# Mutating a minibinder against a Holophagaceae translational machinery protein

The target is a translational machinery protein from Holophagaceae, or possibly one domain of it: MIVNAGVWIDNLKALVVIVFDGGEKKLEIQAEPGPRPGQFTRFYTEVIQVLRDAESILIFGPGQAKEDLRAHLQRARLQDKVLGVEPAEAMTDPQFMAKVRERFQHPGGHLGTA

The starting design is a 67-residue minibinder: SREFLLEARAEDGGKRYTYIFRATEDNYDERLRSLRRHVRRDVGGLESVEFRFLDPDRKSVVVTALQ

Predicted structure:
């Protein structure tokens, strides 16, 4: 089963949308405040676990977290799966799910990657 | 090719999942089995699951709820 993923991420949460033939799913992962160094490493590790089997990954977000996630994906040797990292402000869950579906739509995949 | 939406919502361990599958009359049984399989993989059965049938291009909605 081919799955593709979009992630909207900031320092508080990651909204992961997985699209596949015939369907999609959404999962929200909270960046739990922790007392010690490494708490964000655990957050990014949890996100990467969900993304591990994706064929392609798009990353969105308003700040540095999207670049940090990309760096963690590179350390996990998944960087070749990252198609893009794009700034994005917060949007509703349905808006983001539609955005991800449209970006990975096939045979509608010619929807501008301009 | 009329499509319906199968929607399931589940919660496990503080994580909230939403699944949206597209189905037609011809593949409805297969899509529902696939949806149930995805949900069981993610949530282990400790959370209530609500299934809905939606037609976003029409104003009719079919809802099946499991608690």
């Amino acid at each position: 089963m081919i799955v593709n993923a979009g992630v909207w991420i900031d320092n508080l949460k990651a909204l992961v949308v997985i699209v596949f033939d015939g369907g999609e799913k959404k999962l929200e992962i909270q960046a739990e405040p922790g007392p010690r160094p490494g708490q964000f490493t655990r957050f990014y590790t949890e996100v990467i676990q969900v993304l591990r089997d994706a064929e392609s990954i798009l990353i969105f977000g308003p700040g540095q977290a999207k670049e940090d996630l990309r760096a963690h994906l590179q350390r996990a040797r998944l960087q070749d799966k990252v198609l893009g990292v794009e700034p994005a402000e917060a949007m509703t869950d349905p808006q983001f799910m539609a955005k991800v579906r449209e970006r990975f739509q096939h045979p509608g995949g010619h929807l501008g990657t301009a | 090719s009329r499509e319906f939406l199968l929607e399931a919502r589940a919660e496990d361990g503080g994580k909230r999942y939403t699944y949206i599958f597209r189905a037609t009359e011809d593949n409805y049984d297969e899509r529902l089995r696939s949806l149930r399989r995805h949900v069981r993989r993610d949530v282990g059965g400790l959370e209530s699951v609500e299934f809905r049938f939606l037609d976003p291009d029409r104003k009719s909605v079919v809802v099946t709820a499991l608690q």

The site centres on the target's Phe20 to Ile29, a stretch that is mostly strand, with Gly22 in a loop and the helical Met97 nearby. The binder lays its second strand alongside, forming backbone hydrogen bonds from Thr18, Ile20 and Arg22 to the target's Lys26, Glu24 and Gly22, respectively. Its first helix also reaches the site.

All structures and binding outcomes here are computed, not measured. Each step mutates the incumbent, the best design so far, and is compared with it.

## Step 1: Histidine in place of Asp42

Histidine in place of the binder's Asp42 is predicted to diminish binding. From the first helix, the aspartate forms a salt bridge with the target's Lys25, whereas the variant cannot be placed confidently on the target. A mostly neutral histidine is probably a poor substitute for that negative charge, and Asp42 stays.

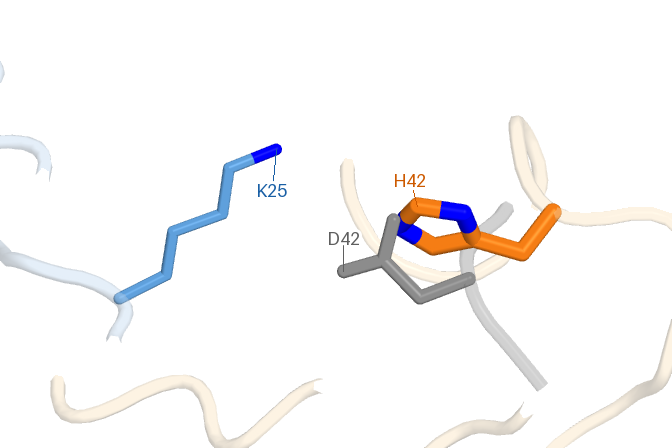
Histidine in place of Asp42 near the target's Lys25, with the old side chain gray, the new one orange and target residues blue. The close-ups each come from a single predicted structure, whose polar contacts are dashed; some don't hold up in repeat predictions, and the text doesn't count them.

## Step 2: Lysine in place of Arg16, glutamate in place of Ser60

Together, lysine in place of Arg16 and glutamate in place of Ser60 are predicted to boost binding, and both are carried forward. Either side chain at strand position 16 only grazes the target's Lys26, Leu27 and Glu28, while loop position 60 makes no lasting contact. The contacts neither explain the gain nor assign it to one mutation.

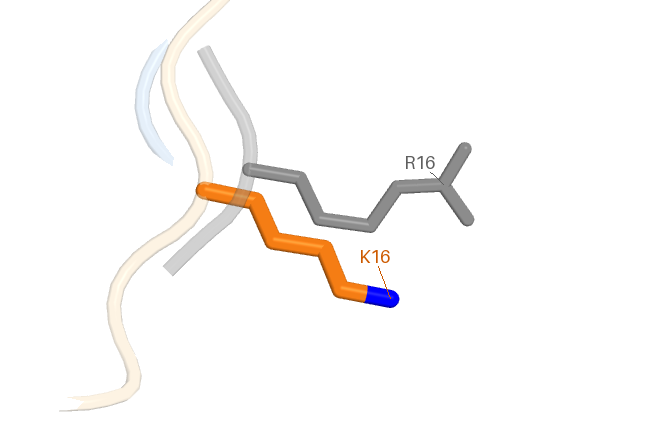
Lysine in place of Arg16, with no target residue near enough to draw.

## Step 3: Asparagine in place of Arg31

With asparagine in place of Arg31, predicted binding diminishes. In the incumbent this helix arginine only brushes the target's Gly22, so its contacts say little about why the variant lacks a reliable pose. Arginine is retained.

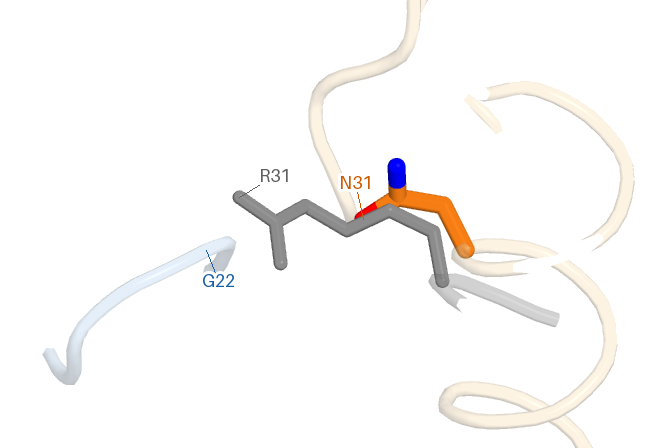
Asparagine in place of Arg31, with the target's Gly22.

## Step 4: Isoleucine in place of Arg22, tryptophan in place of Asp42

Isoleucine in place of Arg22, combined with tryptophan in place of Asp42, is predicted to diminish binding sharply. Arg22 rests against the target's Gly22 and bonds to its backbone, and Asp42 pairs with Lys25; the variant has no dependable pose. Losing the salt bridge may matter, as in step 1, but the mutations cannot be separated, and neither is kept.

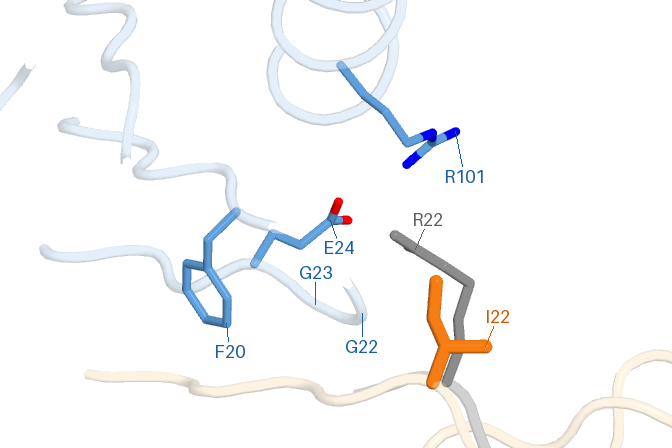
Isoleucine in place of Arg22, laid onto the earlier design's pose, with the target's Phe20, Gly22, Glu24 and Arg101.

## Step 5: Arginine in place of Tyr17, glutamate in place of Arg22

A large drop in predicted binding follows arginine in place of Tyr17 and glutamate in place of Arg22. The incumbent's tyrosine lies against the target's Leu27 and its arginine against Gly22, but the variant's placement is uncertain. Arginine may cover leucine less well than a ring does, or glutamate may be unwelcome near the target's Glu24. Both are discarded.

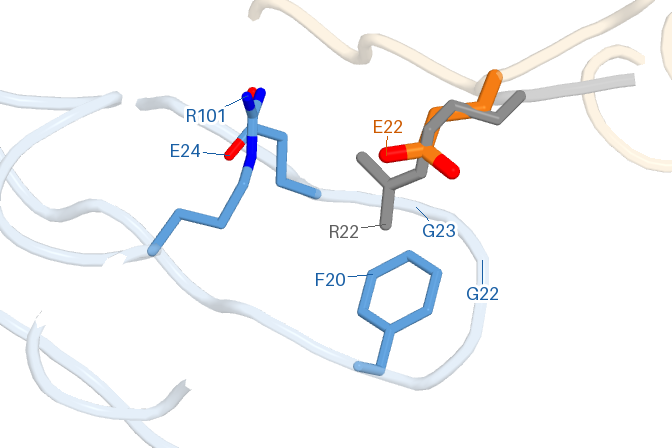
Glutamate in place of Arg22, with the target's Gly22, Gly23, Glu24 and Arg101.

## Step 6: Proline in place of Arg22

Proline in place of Arg22 is predicted to boost binding and joins the incumbent. The backbone bond from this position to the target's Gly22 disappears, and proline only skims Gly22 and Gly23. Meanwhile, the binder's Arg31 regains a hydrogen bond to the Gly22 backbone that it had in the starting design. Proline's ring restricts the backbone and may hold this end of the strand in a favorable shape.

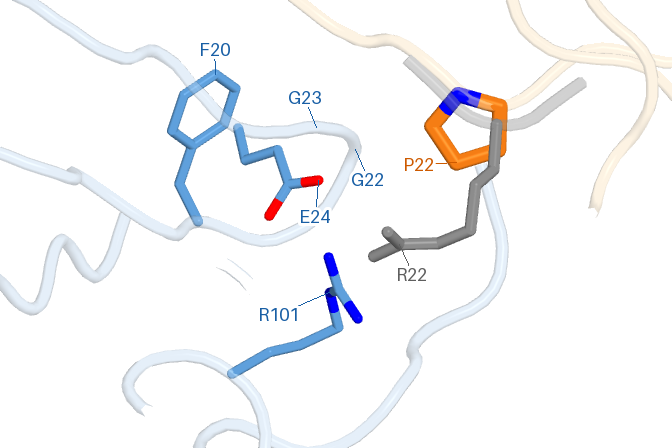
Proline in place of Arg22, with the target's Gly22, Gly23 and Glu24.

## Step 7: Asparagine in place of Phe21, tyrosine in place of Arg31

Predicted binding diminishes greatly with asparagine in place of Phe21 and tyrosine in place of Arg31. The phenylalanine nestles against the target's Phe20 and Gly23, while the arginine bonds to Gly22. No convincing pose emerges for the variant. A small polar residue plausibly suits the aromatic patch poorly, though tyrosine may share the blame, and the incumbent stands.

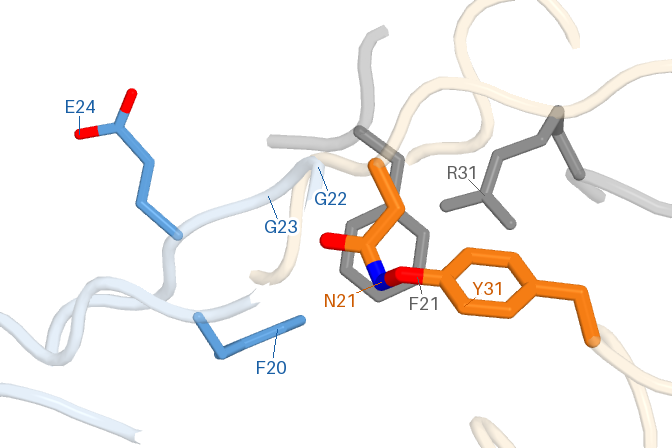
Asparagine in place of Phe21 and tyrosine in place of Arg31, with the target's Phe20, Gly22 and Gly23.

## Step 8: Isoleucine in place of Lys15

Isoleucine in place of Lys15 is predicted to boost binding. At this end of the second strand, lysine leans on the target's Leu27; isoleucine keeps that contact and adds Ile29. A compact hydrophobic residue with a preference for strands probably matches this nonpolar patch better than a flexible, charged one. Ile15 is adopted.

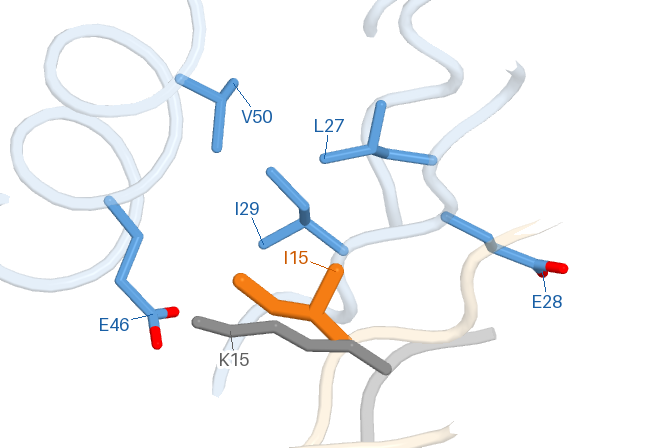
Isoleucine in place of Lys15, with the target's Leu27, Ile29, Glu46 and Val50.

## Step 9: Glycine in place of Lys16, glutamate in place of Arg41

Glycine in place of Lys16 and glutamate in place of Arg41 leave predicted binding about the same. Position 16 by now forms a backbone hydrogen bond with the target's Glu28, which needs no side chain and survives with glycine. In the helix, position 41 loses only a glancing contact with the target's Met1. Neither mutation is kept.

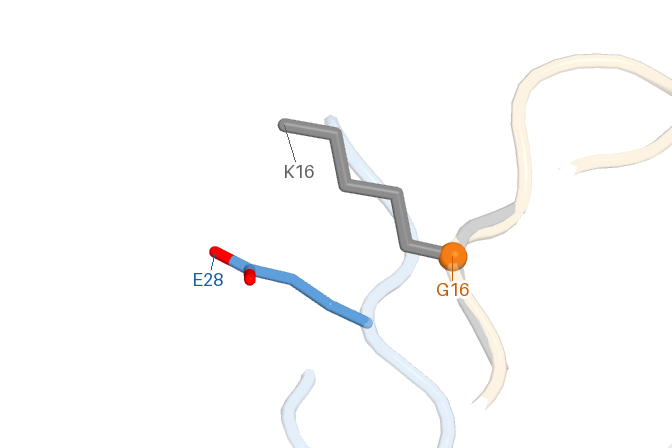
Glycine in place of Lys16, with the target's Glu28.

## Step 10: Alanine in place of Arg41

Predicted binding is essentially unchanged by alanine in place of Arg41. The faint contact with the target's Met1 again disappears, suggesting that it contributes little. The incumbent keeps arginine.

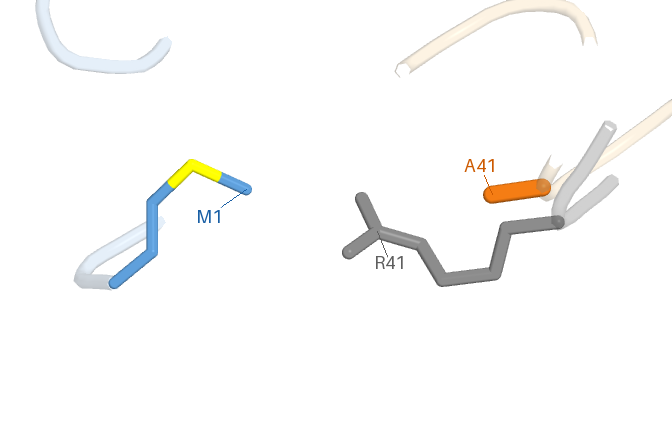
Alanine in place of Arg41, with the target's Met1.

## Step 11: Phenylalanine in place of Ile15

Phenylalanine in place of Ile15 is predicted to diminish binding substantially. The ring retains the contacts with the target's Leu27 and Ile29 and extends to Glu46. Touching more of the target need not help: the ring may be too bulky here, or ill suited to a charged neighbor. Isoleucine remains.

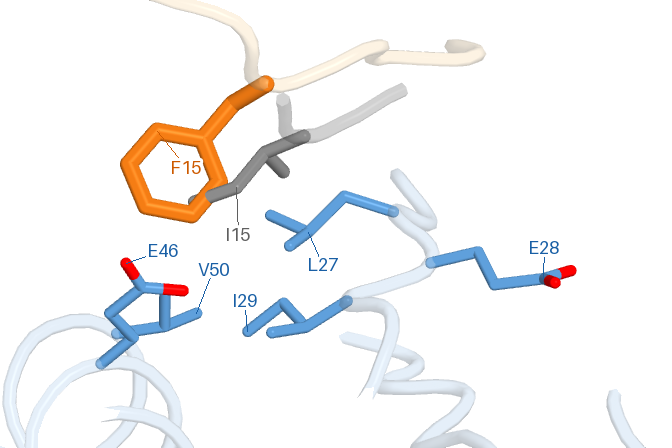
Phenylalanine in place of Ile15, with the target's Leu27, Ile29 and Glu46.

## Step 12: Leucine in place of Lys16

With leucine in place of Lys16, predicted binding diminishes steeply. Lysine's backbone bonds to the target's Glu28, while the leucine variant finds no trustworthy pose. Since glycine was tolerated in step 9, a bulky nonpolar group here seems a likelier cause than the missing charge. Lys16 stays.

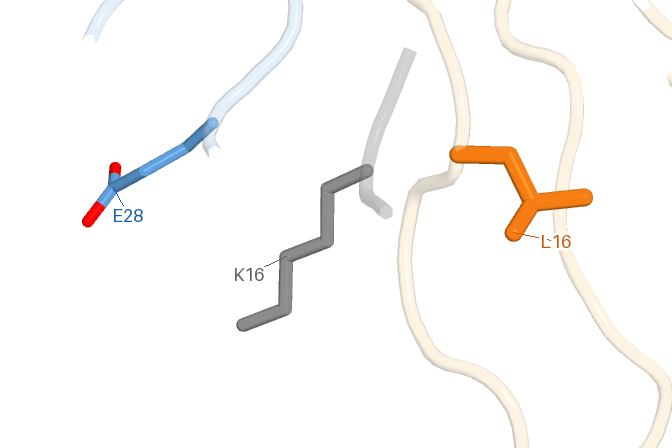
Leucine in place of Lys16, with the target's Glu28.

## Step 13: Serine in place of Arg31

Serine in place of Arg31 makes no appreciable difference to predicted binding and is not adopted. Arginine both touches the target's Gly22 and bonds to its backbone, whereas serine makes no persistent contact. That bond therefore appears dispensable and is unlikely to account alone for the gain in step 6. The contacts do not explain why asparagine fared worse in an earlier incumbent.

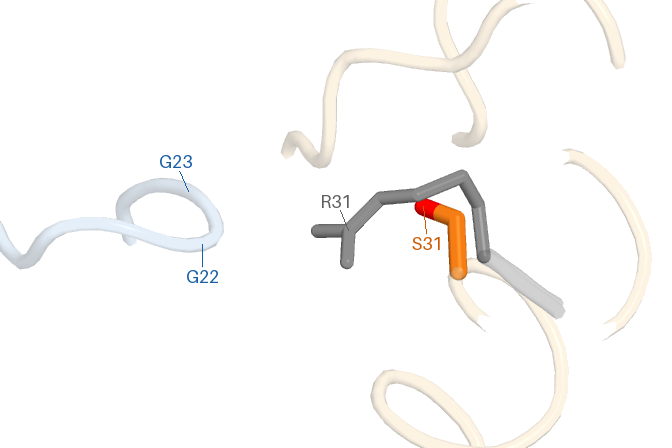
Serine in place of Arg31, with the target's Gly22 and Gly23.

## Step 14: Phenylalanine in place of Tyr19

Phenylalanine in place of Tyr19 is predicted to boost binding and is carried forward. Both rings lie against the target's Lys25, so the hydroxyl appears unnecessary, and a plain ring may better suit the hydrocarbon part of that lysine. Elsewhere, the binder's Arg58 comes close to the target's Arg101, a potentially repulsive pairing.

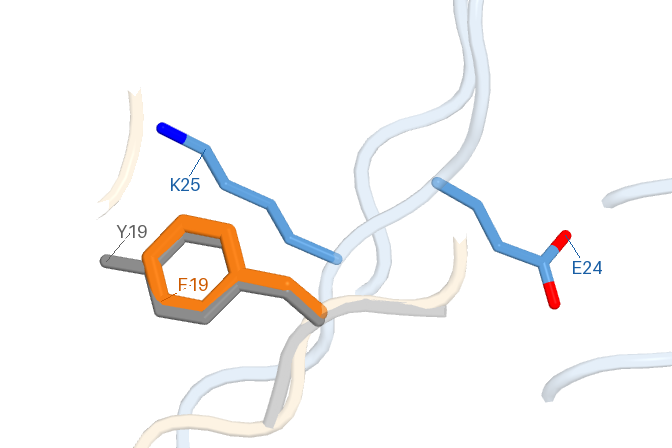
Phenylalanine in place of Tyr19, with the target's Glu24 and Lys25.

## Step 15: Valine in place of Ile15, methionine in place of Phe21

Valine in place of Ile15 and methionine in place of Phe21 are together predicted to diminish binding markedly, and both are dropped. Valine still meets the target's Leu27 and Ile29, but methionine leaves Phe20 and Gly23 for Gly22. The loss comes even though the binder's Arg58 is no longer near the target's Arg101. Giving up the aromatic contact is a plausible cause, although the smaller valine may contribute.

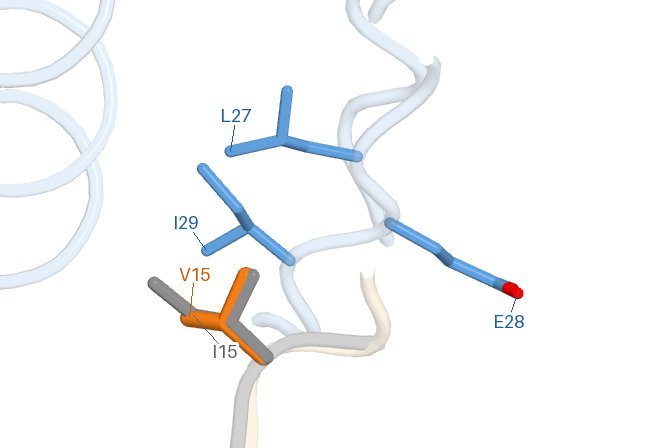
Valine in place of Ile15, with the target's Leu27, Glu28 and Ile29.

## Step 16: Glutamine in place of Asp12, glycine in place of Arg58

Predicted binding gets a boost from glutamine in place of Asp12 and glycine in place of Arg58, and both enter the incumbent. Position 12, in the first strand, makes no stable contact before or after. The loop residue Arg58 forms a salt bridge with the target's Glu24 but sits near Arg101, and glycine gives up both interactions. Relief of repulsion may outweigh the lost bridge, though neither mutation is tested alone.

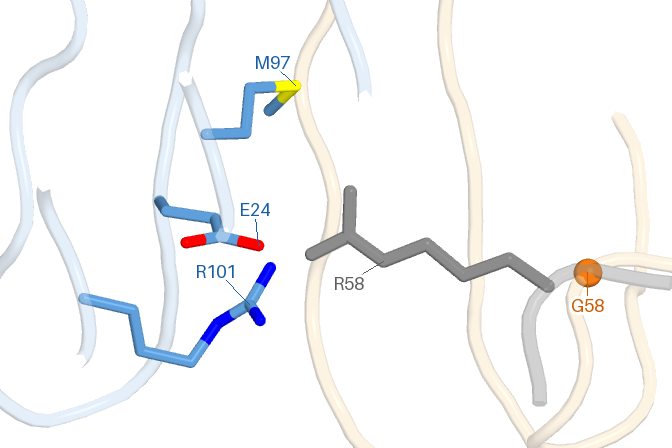
Glycine in place of Arg58, with the target's Glu24, Met97 and Arg101.

## Step 17: Serine in place of Glu30

With serine in place of Glu30, predicted binding holds roughly level. Neither residue at this helix position engages the target consistently, and glutamate is retained.

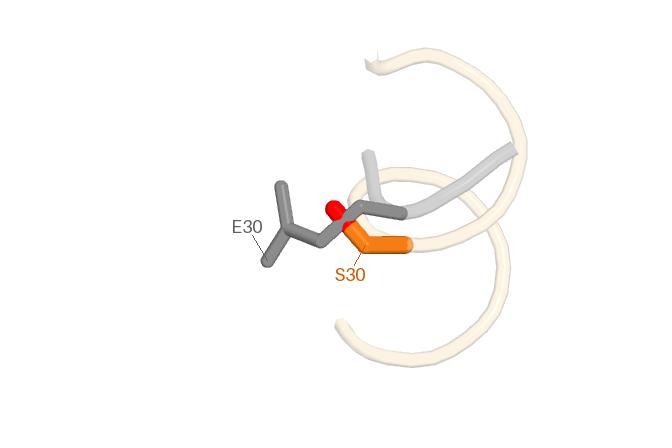
Serine in place of Glu30, with no target residue within drawing range.

## What the target wants from a binder

The best design is the incumbent from step 16: SREFLLEARAEQGGIKYTFIFPATEDNYDERLRSLRRHVRRDVGGLESVEFRFLDPDGKEVVVTALQ

It carries Gln12, Ile15, Lys16, Phe19, Pro22, Gly58 and Glu60. Its interface is modelled with confidence, and it is predicted to bind far better than the starting design.

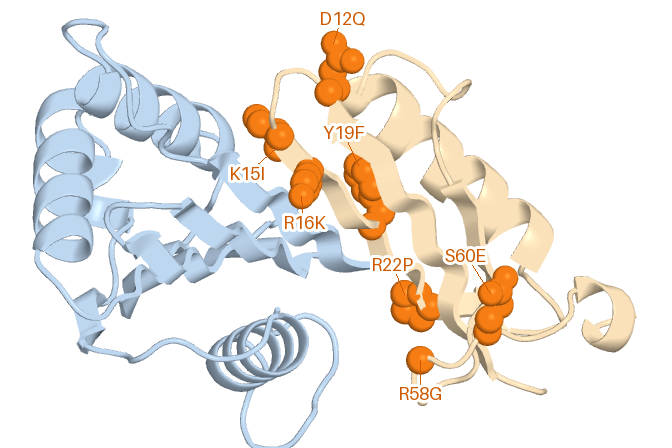
The final complex, with the target pale blue, the binder pale orange and side chains that differ from the start as orange spheres.

The predictions favor a strand whose backbone at positions 16, 18 and 20 pairs with the target's Glu28, Lys26 and Glu24. The intervening side chains cover the target's surface: Ile15 on Leu27 and Ile29, Tyr17 on Leu27, Phe19 on Lys25 and Phe21 on Phe20. The evidence for keeping rings at 17 and 21 comes only from paired mutations. Proline is favored at 22, as is a helix aspartate at 42 facing the target's Lys25.

Binder positions 30 and 41 appear permissive, even though Arg41 ends up near the like-charged Lys25 of the target, and position 31 accepts serine as well as arginine. The predictions argue against a bulky ring at 15, leucine at 16, asparagine at 31, histidine at 42 and, more tentatively, a positive charge beside the target's Arg101.